# An antibody interface on a bacterial carrier domain

The target was a small bacterial protein annotated as containing a carrier domain. Its site consisted of a helix with both hydrophobic and acidic side chains, together with the neighbouring loops and short helical stretches. The binder was an antibody Fv, with heavy chain (HC) and light chain (LC) variable domains, each numbered sequentially.

Target sequence: MKEKILNILKDIRPEFDFTASLNFIEDGMLDSFDIVTLVSELEDNFDVLIDGEDVIPENFDSIESIMNIIQKSKK

Starting binder: VH: QVQLVESGPALVKPTQTLTLTCSFSGFSFSSKRLAISWIRQPPGKALEWLALIGSSSLEIYSSSLKTRLTISKDTSKSQVVLTMTNMDPVDTATYYCARYGRPKETKRPGLTLWGRGTLVTVSS VL: QPVLTQPPSASGTPGQRVTISCSGSSSVIGQLRVSWYQQVPGTAPKLLIYGNDYRPSGVPDRFSGSKSATSASLAISGLQSEDEADYYCAAYGNDIDQLLVFGGGTKLTVL

Predicted complex (target, then binder):
Amino acid sequence: MKEKILNILKDIRPEFDFTASLNFIEDGMLDSFDIVTLVSELEDNFDVLIDGEDVIPENFDSIESIMNIIQKSKK
Amino acid sequence: QVQLVESGPALVKPTQTLTLTCSFSGFSFSSKRLAISWIRQPPGKALEWLALIGSSSLEIYSSSLKTRLTISKDTSKSQVVLTMTNMDPVDTATYYCARYGRPKETKRPGLTLWGRGTLVTVSS
Amino acid sequence: QPVLTQPPSASGTPGQRVTISCSGSSSVIGQLRVSWYQQVPGTAPKLLIYGNDYRPSGVPDRFSGSKSATSASLAISGLQSEDEADYYCAAYGNDIDQLLVFGGGTKLTVL
Repeated sequence: MKEKILNILKDIRPEFDFTASLNFIEDGMLDSFDIVTLVSELEDNFDVLIDGEDVIPENFDSIESIMNIIQKSKK
Repeated sequence: QVQLVESGPALVKPTQTLTLTCSFSGFSFSSKRLAISWIRQPPGKALEWLALIGSSSLEIYSSSLKTRLTISKDTSKSQVVLTMTNMDPVDTATYYCARYGRPKETKRPGLTLWGRGTLVTVSS
Repeated sequence: QPVLTQPPSASGTPGQRVTISCSGSSSVIGQLRVSWYQQVPGTAPKLLIYGNDYRPSGVPDRFSGSKSATSASLAISGLQSEDEADYYCAAYGNDIDQLLVFGGGTKLTVL
């Protein structure tokens, strides 16, 4: 799971090392369009439907947060 | 040929609900990192982003207009629909649909394709 | 809501280089990607520059973009009469419900 997420993030923003950040949003590594793209990629790659109410910055600010939102969306 | 075409009423009365349709051709909405956005422009004024719908379940609305907007899609008809409730003369504008694209070679997002726009006048 | 500020007008003569600025707080400009749109009166906007400095296919190389910590710039070299248009900068916000913010626009007149 973690490697898949890292590959998606590298594809979205290849200029950043997402393994070196504690908070992607505070560090300016993802903007709002990146989050839109990321949600679409996560739904496609993990076969989940992420609730629109869960599309908030704090759910996408780290690998752990992203893993948690994927697990929540599996049902 | 890839294109977007807006359609809807040219005249709407105050308090009525506006329904606009964005019909697209030459691309599929079902499987790409694509999104359709609505943007408006009052006469002689700046562009204002309204809403976005992605290829998945994602629907995003401008915070200032969130309570008045609904965006939906019908991928079988190649259409995206915007509704805006409680129209007011200040909502008079040209309404555009535009495609967010991310070219594979650069991976940089932008509004890469715009419709021609449709003027909606809100008047009694 | 983040604000992007552009001068309301700019002008130049054919052959000149003109620069249009787009300024905002460092949290909007410095960390975010800026795009530029050209709108000829009576037509839809057209993407000129995205990702701060990239030109899409079909945009002449006399258009260029740049960005600093607090501002972005569109430069037009070798100014031509068909460049007379309105120019808008835009940035993607940090807040999902402020996805895209446009500047107020700059009317470029070619004298």

All structures and binding changes here were computational predictions, not observations. Each mutant was built from the running best and compared with it. Residues marked HC or LC belong to the binder, and all others to the target.

## The helix from Asp31 to Glu43

What LC Y92R did to predicted binding was weaken it. LC Tyr92, in CDR-L3, had rested against Asp31 and Phe33, and with arginine the complex could not be modelled reliably. A positive charge might have seemed suited to Asp31, but LC Arg33 already paired with it. A second long cation may have fitted poorly beside Phe33.

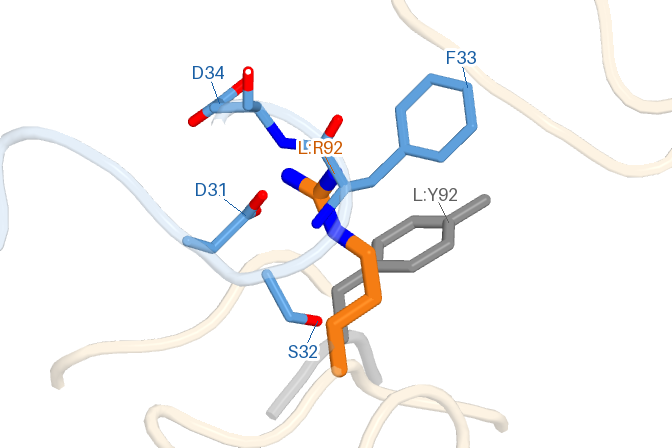
LC Y92R is overlaid on the earlier pose near Asp31, Ser32, Phe33 and Asp34, with the old side chain gray, the new one orange and target residues blue. Each close-up shows one of several predicted models, with close polar atoms joined by dashes; some don't hold up in repeat predictions, and the text doesn't count them.

With HC L58V and LC Q31S/D95G engineered in, the binder was predicted to be an essentially unchanged partner. In CDR-H2, HC Val58 kept the leucine's contact with Val55 and traded Val36 for Val39, so a hydrophobic side chain still met hydrophobic partners. The two LC positions only grazed the target. HC Ser56 lost its hydrogen bond to Glu43 while HC Ser55 gained one to Ser40, perhaps an even exchange.

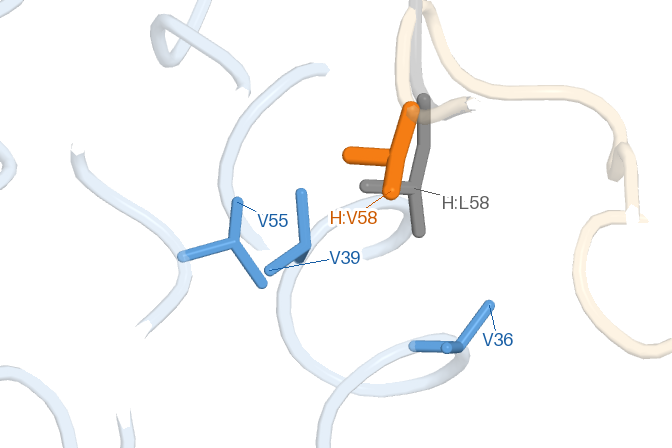
HC L58V is shown with Val36, Val39 and Val55.

HC R33G was expected to leave the complex about as stable as before. This CDR-H1 arginine had formed salt bridges with Asp11 and Glu41, whereas glycine merely brushed Phe33 and Ser40. Salt bridges often yield little net benefit because both charges must shed water, which may explain the tolerance.

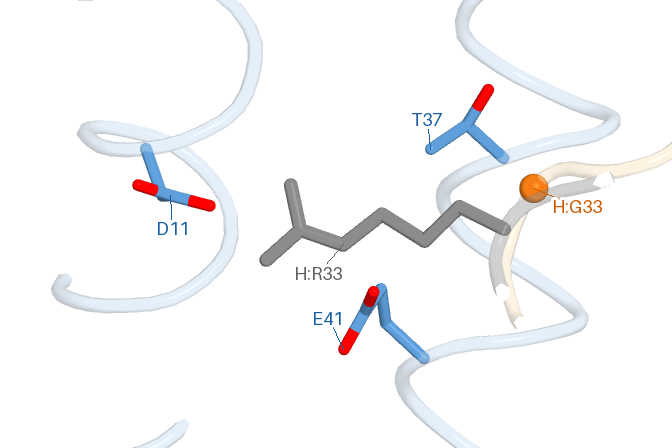
HC R33G is shown with Asp11, Thr37 and Glu41.

For HC S56K/Y100F with LC Y92F, the predicted binding outlook was positive. HC Ser56 had hydrogen-bonded to Glu43, and the longer lysine lay against that residue and bonded to its backbone. Both new phenylalanines kept their predecessors' packing, HC Phe100 in CDR-H3 on Phe33 and LC Phe92 on Asp31 and Phe33, so the hydroxyls appeared dispensable. HC Lys32 and HC Lys107 also gained contacts. No single replacement could be credited, and all three entered the running best.

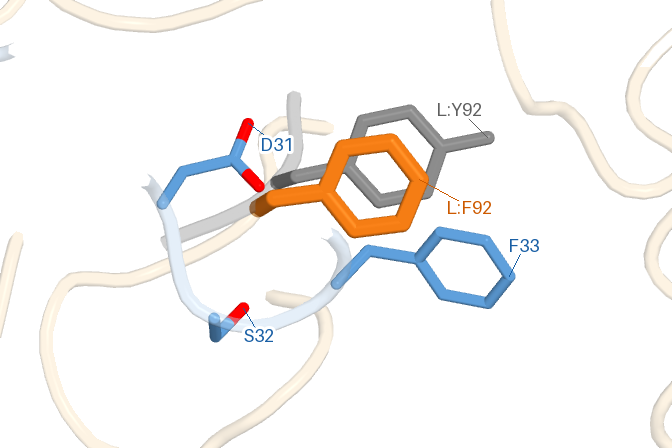
LC Y92F is shown with Asp31, Ser32 and Phe33.

## CDR-L3 and the hydrophobic surface

The sequence containing HC L58P/P109A and LC I96T was predicted to bind more loosely, and it yielded no trustworthy pose. HC Leu58 and LC Ile96 had together covered Ile35, Val36, Val39 and Val55, while HC Pro109 had leaned on Phe33. Each replacement could have reduced nonpolar cover, and moving prolines could have reshaped the loops, but the causes were not separable.

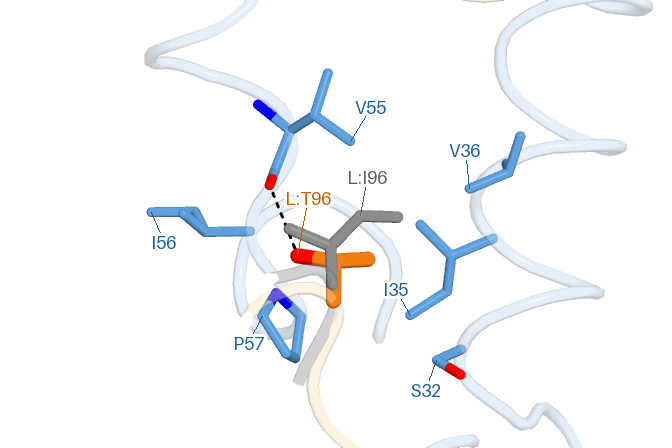
LC I96T is shown with Ser32, Ile35, Val36, Val55 and Pro57.

What LC I96P did to predicted binding was strengthen it greatly. Isoleucine had touched Ile35, Val36 and Val55, and proline kept Ile35 and Val55 while exchanging Val36 for Pro57. LC Asp95 also settled against Pro57 and HC Ile60 against Val55, although several HC lysines lost packing contacts. Proline is nonpolar and restricts the backbone, so it plausibly held CDR-L3 in a shape that matched this patch. The mutant became the running best.

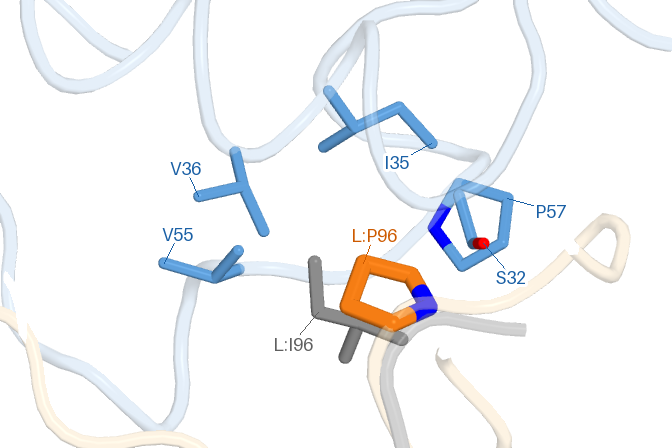
LC I96P is shown with Ser32, Ile35, Val36, Val55 and Pro57.

With LC N94S introduced, the target was predicted to find much the same partner. Asparagine and serine, both small and polar, only skimmed Ser32, Ile35 and Pro57. Elsewhere HC Arg102 lost a hydrogen bond to the Asp11 backbone and LC Arg33 eased away from Arg13, at no evident cost. LC Asn94 was retained.

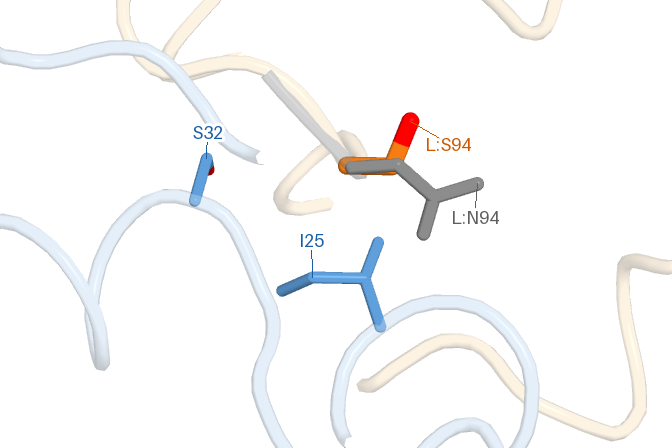
LC N94S is shown with Ile25 and Ser32.

## Around Phe33 and Val55

HC A35V/F100T was expected to leave the complex essentially unchanged. Both positions packed against Phe33 before and after. The larger valine in CDR-H1 may have offset the smaller threonine in CDR-H3, although neither was tested alone. In this setting, at least, HC position 100 did not need an aromatic ring.

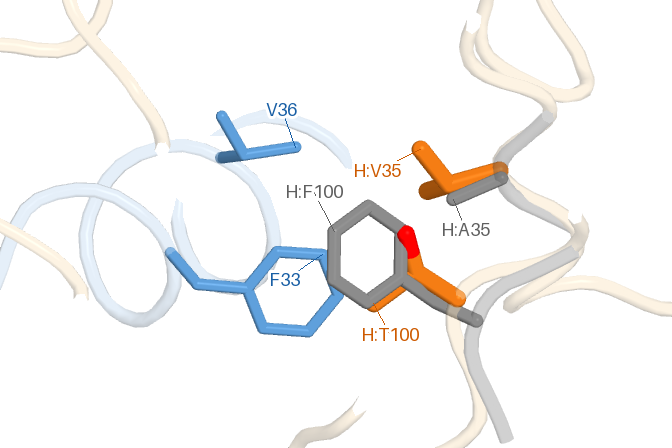
HC A35V/F100T is shown with Phe33 and Val36.

The predicted outlook for HC I60G/F100L with LC R33N was strongly negative, and no dependable structure emerged. Glycine removed the CDR-H2 side chain touching Val55, and leucine altered the cover over Phe33. In CDR-L1, asparagine could not reproduce the salt bridges of LC Arg33 to Asp31 and Asp34. Removing a positive charge near Arg13 might have eased repulsion, but any such relief was apparently outweighed.

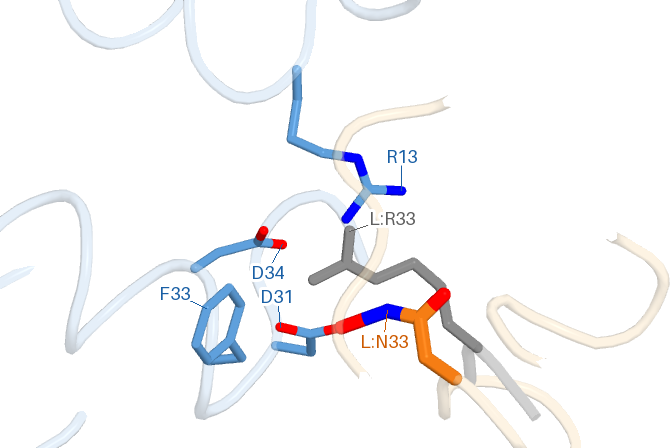
LC R33N is shown with Arg13, Asp31, Phe33 and Asp34.

The sequence containing HC L58M and LC F92T was predicted to bind more tightly. HC Leu58 had by then been touching Val36 and Val39, and the longer, flexible methionine reached Val55 as well. LC Thr92 preserved the packing on Asp31 and Phe33 and added a hydrogen bond to Asp31, suiting a spot that was part polar and part hydrophobic. HC Ser57 bonded to the Ile50 backbone, HC Phe100 reached Val36 and HC Lys56 regained packing on Glu43, while HC Arg33 lost its bridge to Asp11. Either replacement could have contributed, and both were carried forward.

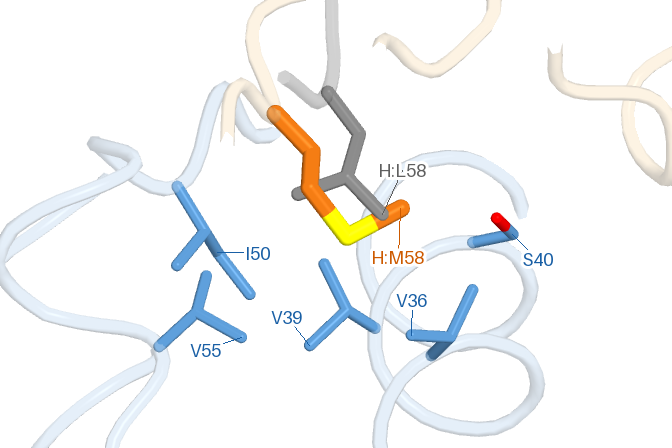
HC L58M is shown with Val36, Val39, Ser40, Ile50 and Val55.

What HC I60L/F100T with LC Q31K did to predicted binding was weaken it severely. HC Leu60 still touched Val55, and HC Thr100 kept Phe33 but lost Val36. LC Lys31 gained a hydrogen bond to the Glu26 backbone, where glutamine had only grazed Gly28. These modest shifts did not explain so large a drop. HC Thr100 had been tolerated earlier, but alongside HC Val35 and in a different background.

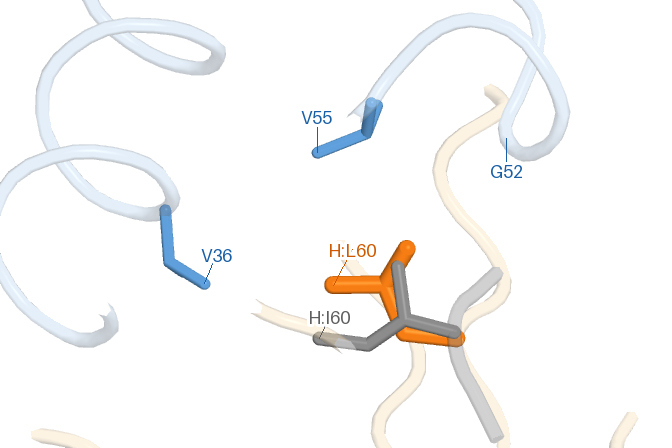
HC I60L is shown with Val36, Gly52 and Val55.

## The edges of the site and the loops between them

With HC S31T engineered in, the binder was predicted to remain an equivalent partner. Neither serine nor threonine made lasting contact from this CDR-H1 position, so the added methyl group presumably had nothing to engage. LC Arg33 stopped packing against Arg13, with no apparent consequence.

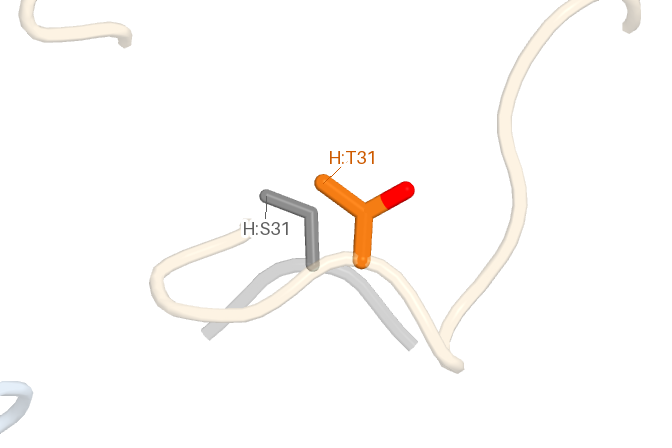
HC S31T is shown with no target residue close enough to draw.

HC R102L with LC T92Y/D95S was expected to weaken the complex. HC Arg102, in CDR-H3, had held Asp11 through a salt bridge and a backbone hydrogen bond, whereas leucine lay against Phe33 and Val36. HC Leu52 and HC Phe100 lost Val36, suggesting that the leucine displaced existing packing, and HC Met58 lost Val55. LC Tyr92 gave up the hydrogen bond to Asp31, while LC Ser95 stayed on Pro57. New contacts from HC Lys32 and HC Arg108 apparently did not compensate.

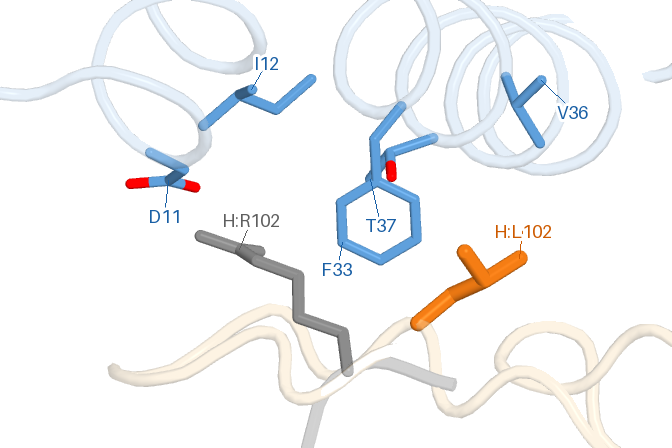
HC R102L is shown with Asp11, Ile12, Phe33, Val36 and Thr37.

For HC I60F/F100G with LC D95E, the predicted outlook was strongly negative, with no reliable placement on the target. Glycine removed the side chain covering Phe33 and Val36, phenylalanine may have crowded Val55, and glutamate lengthened the acidic side chain beside Pro57. Every mutant at HC position 60 had now fared far worse, but each had also changed HC position 100, so the blame remained uncertain.

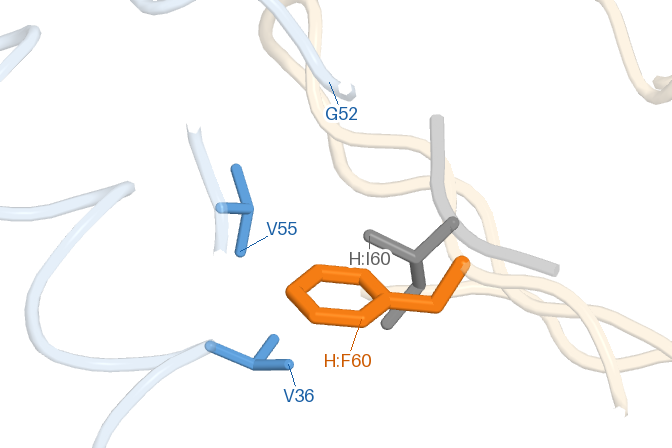
HC I60F is overlaid on the earlier pose near Val36, Gly52 and Val55.

The sequence containing LC T92F/N94S was predicted to bind more loosely. Phenylalanine kept the packing on Asp31 and Phe33 but could not hydrogen-bond, and LC position 94 remained peripheral. The HC Ser57 bond to Ile50, the HC Phe100 contact with Val36 and the HC Arg102 salt bridge to Asp11 also disappeared. Because LC N94S alone had been neutral in an earlier background, losing the threonine was the likelier cause.

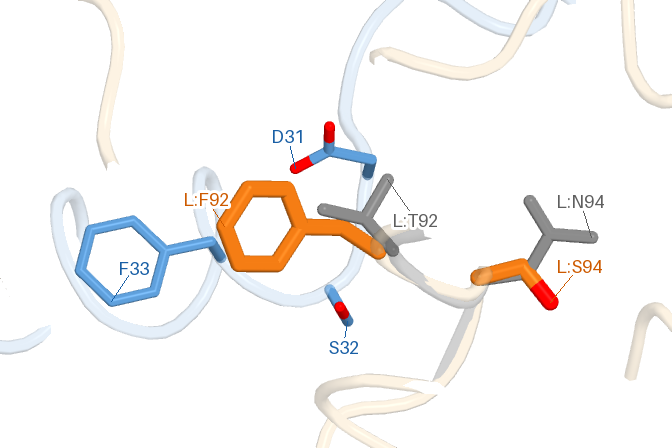
LC T92F/N94S is shown with Asp31, Ser32 and Phe33.

## What the target wanted

The best design overall carried HC S56K/L58M/Y100F and LC Y92T/I96P. It was predicted to bind far better than the starting Fv, with a confidently modelled interface.

Final sequence: VH: QVQLVESGPALVKPTQTLTLTCSFSGFSFSSKRLAISWIRQPPGKALEWLALIGSKSMEIYSSSLKTRLTISKDTSKSQVVLTMTNMDPVDTATYYCARFGRPKETKRPGLTLWGRGTLVTVSS VL: QPVLTQPPSASGTPGQRVTISCSGSSSVIGQLRVSWYQQVPGTAPKLLIYGNDYRPSGVPDRFSGSKSATSASLAISGLQSEDEADYYCAATGNDPDQLLVFGGGTKLTVL

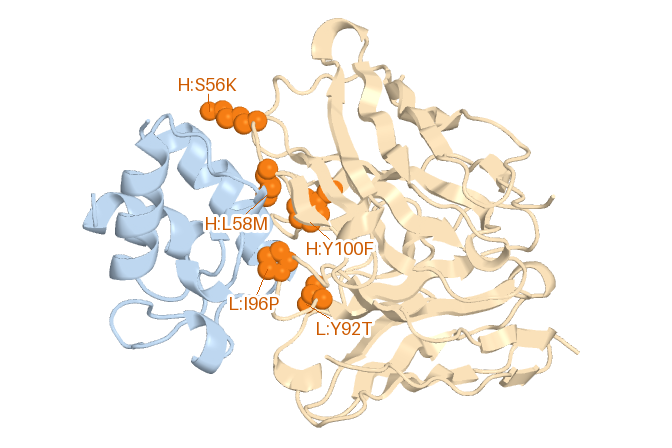
The final complex is shown with the target pale blue, the binder pale orange and side chains that differ from the start as orange spheres.

The predictions favored a well-fitted hydrophobic centre. The clearest preference was for proline at LC position 96, against Ile35, Val55 and Pro57. A flexible nonpolar residue, HC Met58, spanned Val36, Val39 and Val55, with HC Ile60 beside it. HC Phe100, HC Pro109 and LC Leu99 covered Phe33.

Along the acidic rim, they favored a small hydrogen-bond donor, LC Thr92, at Asp31. The best design also placed positive side chains there: LC Arg33 at Asp31 and Asp34, HC Arg102 and HC Lys107 at Asp11, and HC Lys56 at Glu43, though none was tested alone. The backbones of LC Gly93 and LC Leu99 bonded to Ser32. HC positions 31 and 33 and LC position 94 tolerated the replacements tried.

The predictions argued against arginine at LC position 92 and against returning an aromatic ring there. With less certainty, since these replacements came in groups, they also disfavored changing HC Ile60 together with HC Phe100, neutralizing LC Arg33 or HC Arg102, and thinning the hydrophobic cover at the centre.